# Mutating a minibinder against protein UXT homolog

The target is protein UXT homolog from Syrphini.

Target sequence: MMDKVSKENIESYINDTLKEEIKRLDQYIQAYNEEIMEFVQLKNSIEALQKKGGEKLKTQMNIGGRCFMKAEVQNTDKIIIDVGKSCFVEFTMVEAIKFLNFKITVLTKECQVIRDESIKQRSNVKLTMVLS

Starting binder sequence: DELEEILKIMVYLLEKLKNQNSKAFKVFVNDFYRFYKVMSKTLSPKERKLLKKYVKKVKKIEKQFKKINQ

This is the structural model for those sequences.
């Protein structure tokens, strides 16, 4: 049978464990947001290139951490994207935009699941403090 | 609709990569199953039926990929 002090120590341990889990979830959320922003920035850059579609792209440029575009007359409609694990795939601009929309959707939905879990754990910490 | 257009694009890309880039194929298969996992919880019954239809298509493509890369 635990005395009052031992019960308080166990409750503090449980709350510290919940707070550590919340911190871990927040780190995942931050990583998701960073990756999502990279893909959104890449999508925006590609959309800007499509808007200028009558102009030739004269130089190779890095238009995102995952993407290089080779500027040749024959290749102005193509872009090379790192799709993960340093796998580079050549896309048409239309294919690239659709792929990026898919990636952004997947990551955003996964991130929302983690955000919902973090909100739940934060509520559990508050309830434990109130009830104890 | 938008869901089926996205699914058609993924199948197209998987078919393209199946013979050309095994590393990228595996990445896209993983992305497809991540999409399935996340979306299956929020979709209407009609949309879930559509998603399951495309899961069957992806599994057929995976079998073809496995035979090619034994």
């Amino acid at each position: 049978m635990m005395d009052k002090v031992s019960k308080e120590n166990i409750e503090s341990y449980i709350n510290d464990t919940l707070k550590e889990e919340i911190k871990r979830l927040d780190q995942y959320i931050q990583a998701y947001n960073e990756e999502i922003m990279e893909f959104v920035q890449l999508k925006n850059s590609i959309e800007a290139l499509q808007k200028k579609g009558g102009e030739k792209l004269k130089t190779q440029m890095n238009i995102g951490g995952r993407c290089f575009m080779k500027a040749e007359v024959q290749n102005t409609d193509k872009i090379i994207i790192d799709v993960g694990k340093s796998c580079f795939v050549e896309f048409t601009m239309v294919e690239a935009i659709k792929f990026l929309n898919f990636k952004i959707t997947v990551l955003t939905k996964e991130c929302q699941v983690i955000r919902d879990e973090s909100i739940k754990q934060r509520s559990n910490v508050k309830l434990t403090m109130v009830l104890s | 609709d938008e869901l089926e257009e996205i699914l058609k694009i993924m199948v197209y890309l998987l078919e393209k990569l199946k013979n050309q880039n095994s590393k990228a194929f595996k990445v896209f298969v993983n992305d497809f199953y991540r999409f399935y996992k996340v979306m299956s919880k929020t979709l209407s019954p009609k949309e879930r039926k559509l998603l399951k239809k495309y899961v069957k298509k992806v599994k057929k493509i995976e079998k073809q990929f496995k035979k090619i890369n034994q």

All structures and binding changes described here come from computational predictions, not laboratory measurements.

## The binder's first two helices

Would a candidate with E5F, M10D and D31E bind less well than its parent sequence, the starting design? Yes, far less well, by prediction. In the parent, binder M10 and D31 rest against target F102, D31 forms a salt bridge with target K103, and binder E5 makes no lasting contact. The candidate cannot be placed reliably. Burying a charge at position 10 may be costly, but no mutation is tested separately.

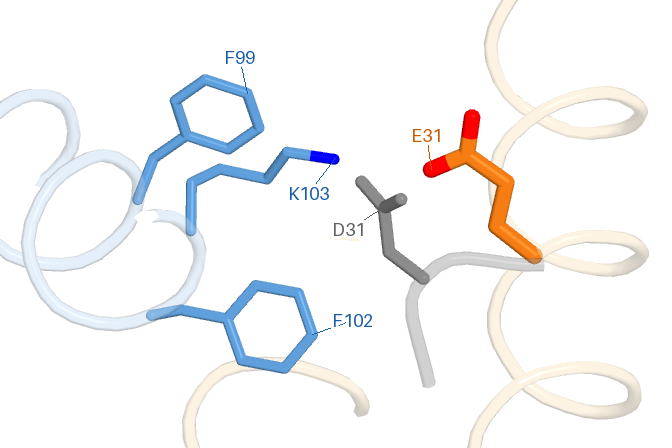
Binder D31E, with the old side chain gray, the new one orange, and target F99, F102 and K103 blue. Only one of the repeated predictions is pictured each time, with dashes for its possible hydrogen bonds; the text goes by what most predictions agree on, which may be fewer bonds.

What do L17I, F28Y and R34A do to binding? They are predicted to impair it severely. In the parent, binder L17 meets target V89, binder F28 meets target V83 and F99, and binder R34 forms a salt bridge with target E110. No dependable bound arrangement emerges to show which change matters.

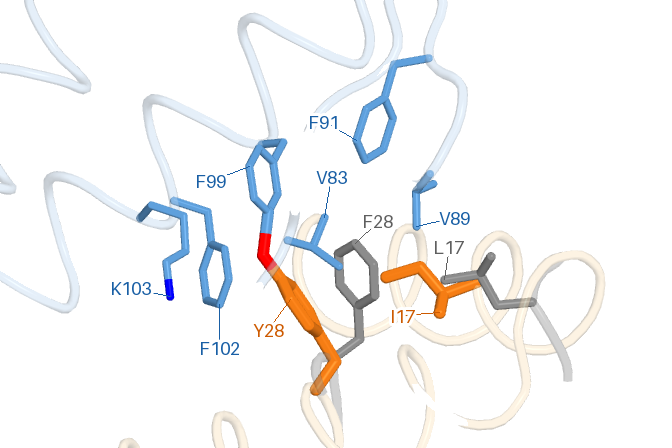
Binder F28Y and L17I with target V83, V89, F91 and F99.

Is it true that a candidate with Y12K and F35V binds about as well as the parent? No, its computed binding is much worse. Binder Y12 hydrogen-bonds to target E95, whereas lysine finds no steady partner. Binder V35 still meets target F102 and V106, so the lost tyrosine contact is the more visible suspect.

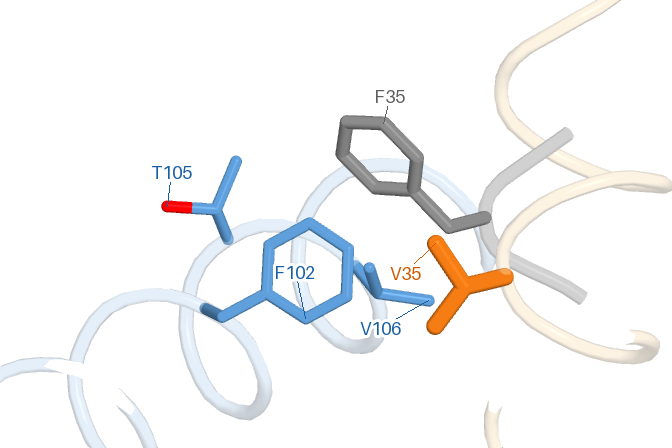
Binder F35V with target F102, T105 and V106.

## The second helix beside target K109 and E110

What is the predicted effect of R34W? Negative, and strongly so. Binder R34 lies against target E110 and pairs with its charge, while tryptophan only grazes it. The salt bridge seems to outweigh any repulsion between the arginine and nearby target K103.

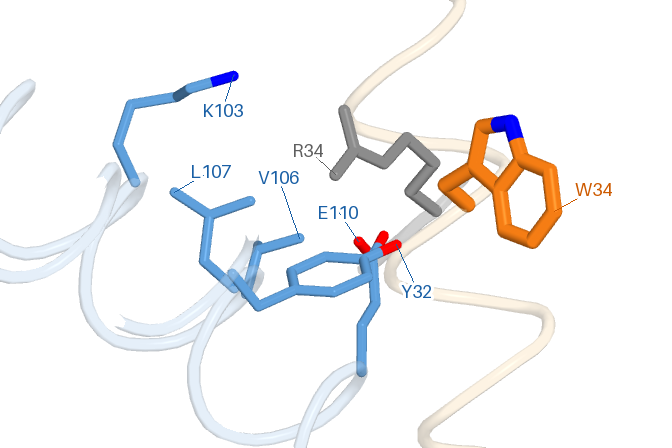
Binder R34W with target K103, V106 and E110.

How does R34S compare with the parent sequence? It is expected to underperform. The short serine hardly reaches target E110, and binder D31 also loses its packing against target F102. Since both a large and a small replacement do worse, the missing charge pair is a likely cause.

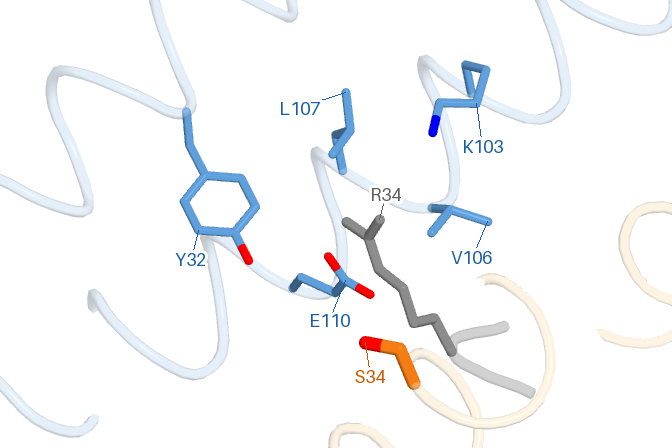
Binder R34S with target K103, V106 and E110.

Would M39K bind less well than the parent? Yes, its modelled binding is weaker. Binder M39 offers target K109 an uncharged surface to lean on. Lysine instead brings two positive charges together, and they presumably repel.

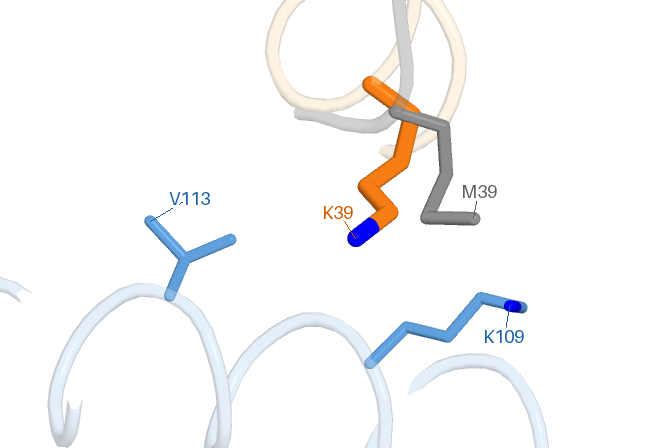
Binder M39K with target K109 and V113, the old binder overlaid on the new pose.

What do R34Q and F35H do to binding? They impair it in the prediction. Binder H35 gives up phenylalanine's contact with target F102 and hydrogen-bonds to target K103 and E110, while binder Q34 only brushes E110. Neighboring contacts shift, with binder V38 and T42 reaching target V113. The gains apparently fail to repay the lost salt bridge and aromatic packing.

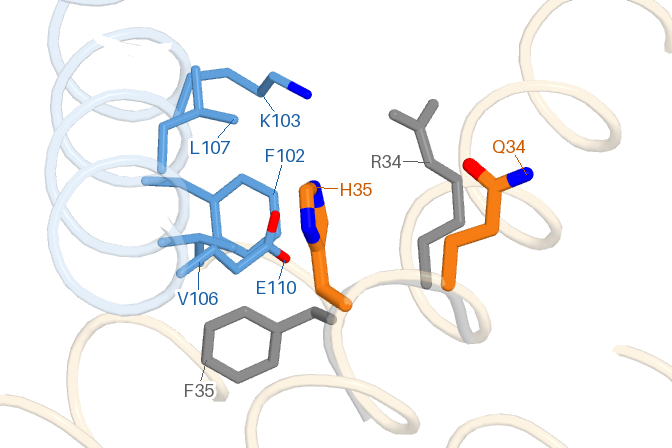
Binder F35H and R34Q with target F102, K103 and E110, the old binder overlaid on the new pose.

## The target's strands and adjoining helix

Is it true that L17F and the parent bind about equally? No, the candidate is predicted to bind better. Both side chains, on the binder's first helix, lie against V89 on a target strand. The larger ring may cover this nonpolar spot more fully, though it gains no new partner. This candidate becomes the parent sequence.

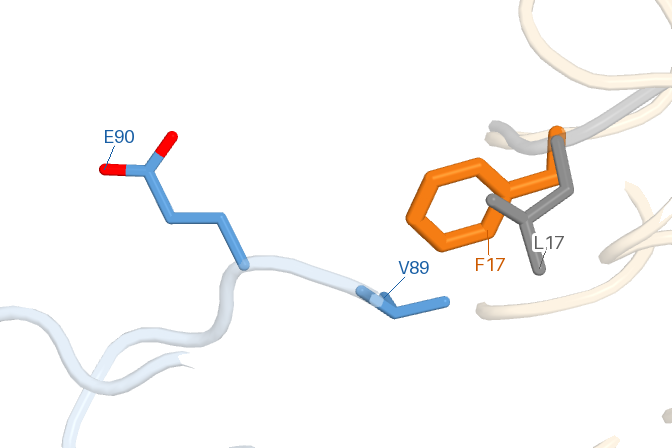
Binder L17F with target V89 and E90.

What is the computed effect of D31A, F32Y and M39F? Negative, by a wide margin. Binder A31 touches target F102 but cannot form aspartate's salt bridge with target K103. Binder position 32 loses its faint contact with F102, while binder F39 stays against target K109. Binder I6 gains contact with target T105. The damage cannot be assigned to one mutation.

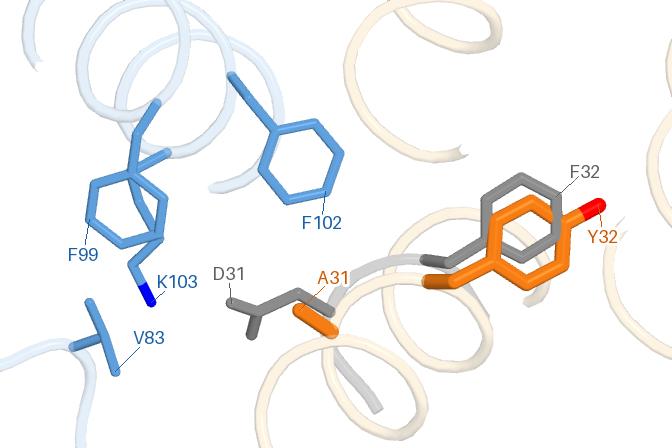
Binder D31A and F32Y with target F99, F102 and K103.

How does R34P fare against the parent? It is expected to underperform. The salt bridge to target E110 disappears, and binder F35 moves from target F102 toward K109. Proline also lacks a backbone hydrogen-bond donor and may distort the second helix.

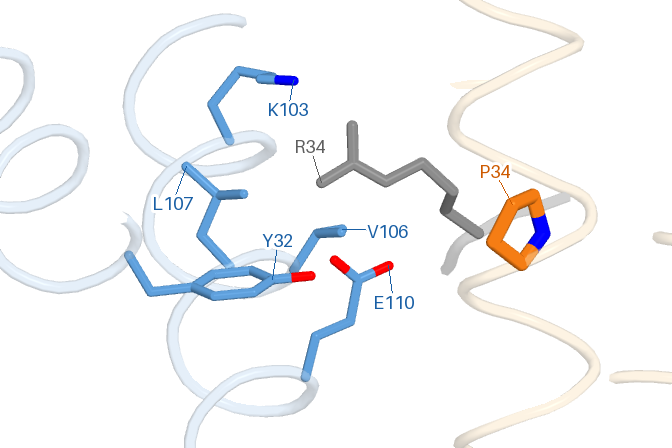
Binder R34P with target K103, V106 and E110.

## Around target F102 and the interface margins

Would M10I with N19T bind less well than the parent? No, the pair is predicted to bind better. On the binder's first helix, isoleucine keeps methionine's contact with target F102, and position 19 has no steady partner before or after. These contacts do not explain the gain. Both mutations join L17F in the parent sequence.

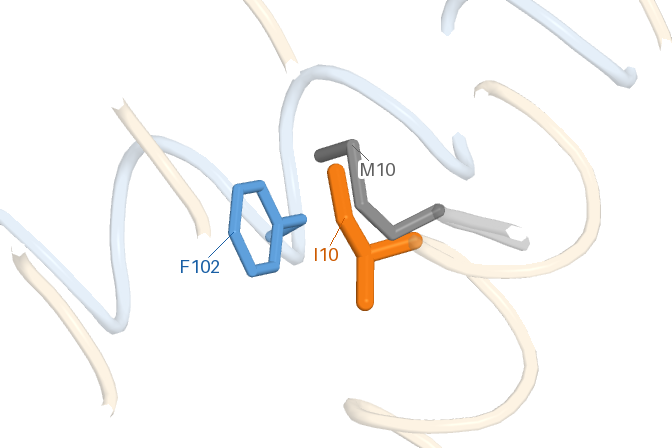
Binder M10I with target F102.

What does F35Y do to binding? It leaves predicted binding about unchanged. Either ring on the binder's second helix sits against target F102, T105 and V106, so the added hydroxyl seems tolerated. The parent keeps F35.

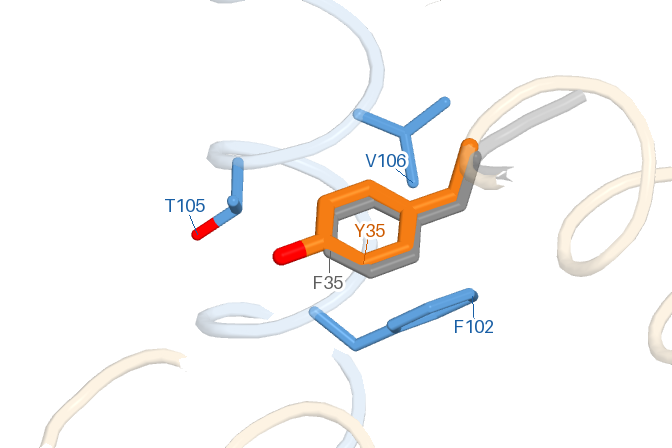
Binder F35Y with target F102, T105 and V106.

Is it true that S40E and the parent bind about equally? Yes, as modelled. Neither serine nor glutamate at this second-helix position steadily touches the target, which probably explains why the charge matters little. The mutation is not carried forward.

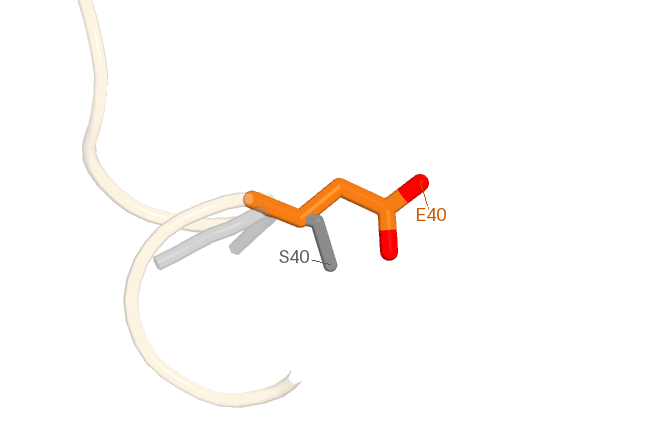
Binder S40E, with no target residue near enough to draw.

## The target's charged residues

What is the predicted effect of Y12K alone? Negative, and sharply so. Binder Y12 both lies against target E95 and hydrogen-bonds to it, while lysine makes no lasting contact despite its complementary charge. This suggests that Y12K could also account for the earlier loss alongside F35V.

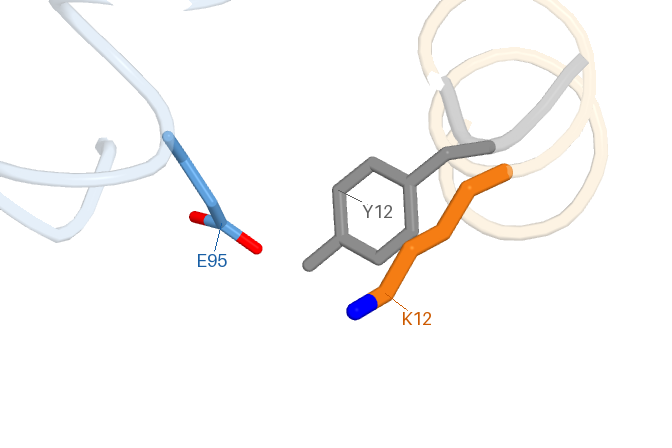
Binder Y12K with target E95.

How does K16L with D31K compare with the parent? It is expected to underperform badly. The mutations remove two salt bridges, binder K16 to target E95 and binder D31 to target K103. The new lysine might also repel K103, but the candidate's placement is too uncertain to tell.

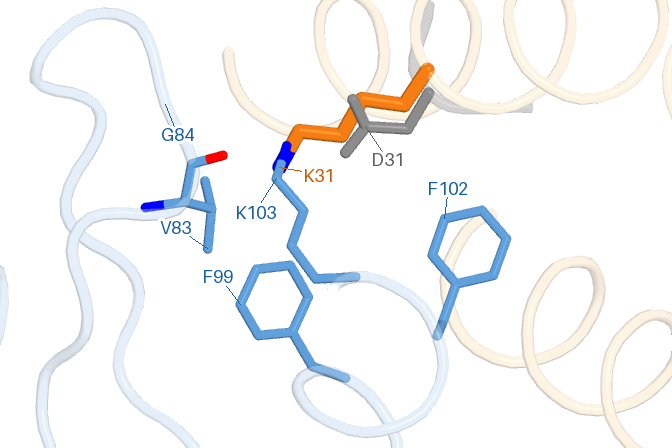
Binder D31K overlaid on the earlier design's pose, with target F99, F102 and K103.

Would A24I with R34H bind less well than the parent? Yes, far less well in the prediction. Binder I24 settles against target C87 and V89, which alanine only skims, but binder L13 loses target F99. Binder H34 hydrogen-bonds to target E110; being mostly neutral, histidine is probably a poor substitute for arginine's charge.

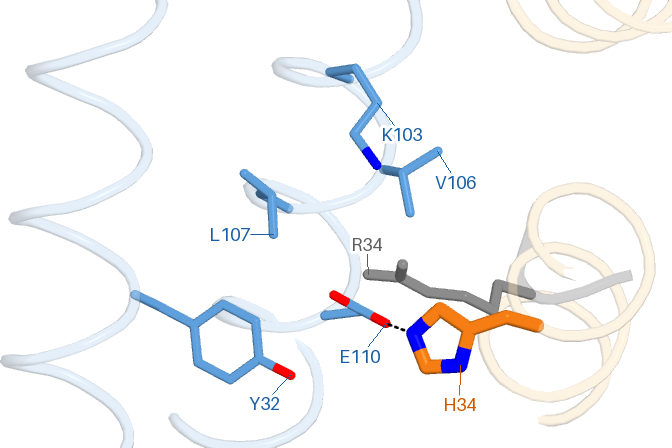
Binder R34H with target K103, V106 and E110.

## The nonpolar surface from target F102 to V89

What do I6H, D31L and K56R do to binding? Together they enhance predicted binding. Binder H6 keeps isoleucine's contacts with target F102 and T105, adds N101, and hydrogen-bonds to T105. Binder L31 trades a salt bridge for broader packing across target F99, F102 and K103, which plausibly suits this aromatic patch. Binder L13 also gains target F91, while position 56, on the binder's third helix, remains without a steady contact. Their individual contributions are unresolved, and all three enter the parent sequence.

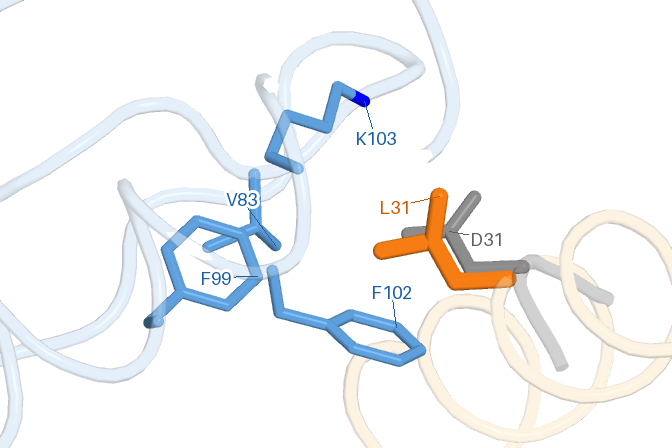
Binder D31L with target F99, F102 and K103.

Is it true that F17Q with F65V binds about as well as the parent? Yes, the predictions are similar. Binder Q17 only grazes target V89, and binder F28 loses target F91; binder position 65 has no steady contact either way. The contacts do not explain why these losses cost so little. Neither mutation is kept.

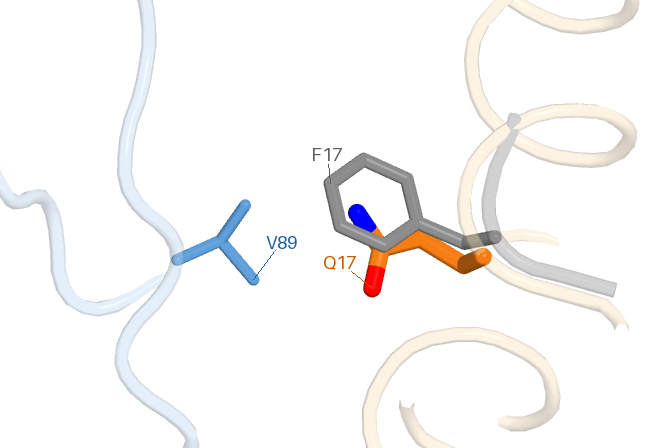
Binder F17Q with target V89.

## The whole interface

The best design carries I6H, M10I, L17F, N19T, D31L and K56R. It is predicted to bind far better than the start, with a confidently modelled interface.

Final binder sequence: DELEEHLKIIVYLLEKFKTQNSKAFKVFVNLFYRFYKVMSKTLSPKERKLLKKYVRKVKKIEKQFKKINQ

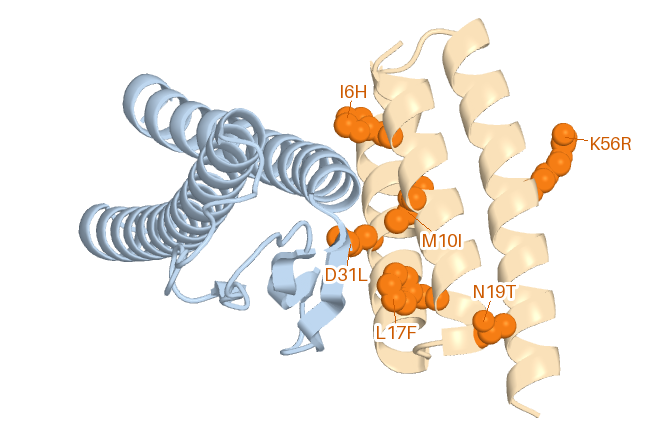
The final complex, with the target pale blue, the binder pale orange and side chains that differ from the start as orange spheres.

The predictions favor a nonpolar center: binder I10, L13, F28, L31 and F35 cover target V83, F91, F99, F102 and V106. Tyrosine also serves at binder position 35. Phenylalanine beats leucine at position 17, although glutamine is tolerated alongside F65V. Binder H6, I10 and L31 are supported only as parts of combinations.

Around that center, the predictions favor specific polar partners: binder Y12 for target E95, and binder R34 for target E110. Binder K16 also pairs with E95, though it is never tested alone. They argue against replacing binder R34, against lysine at binder positions 12 and 39, and, less certainly, against a charge at position 10 beside target F102.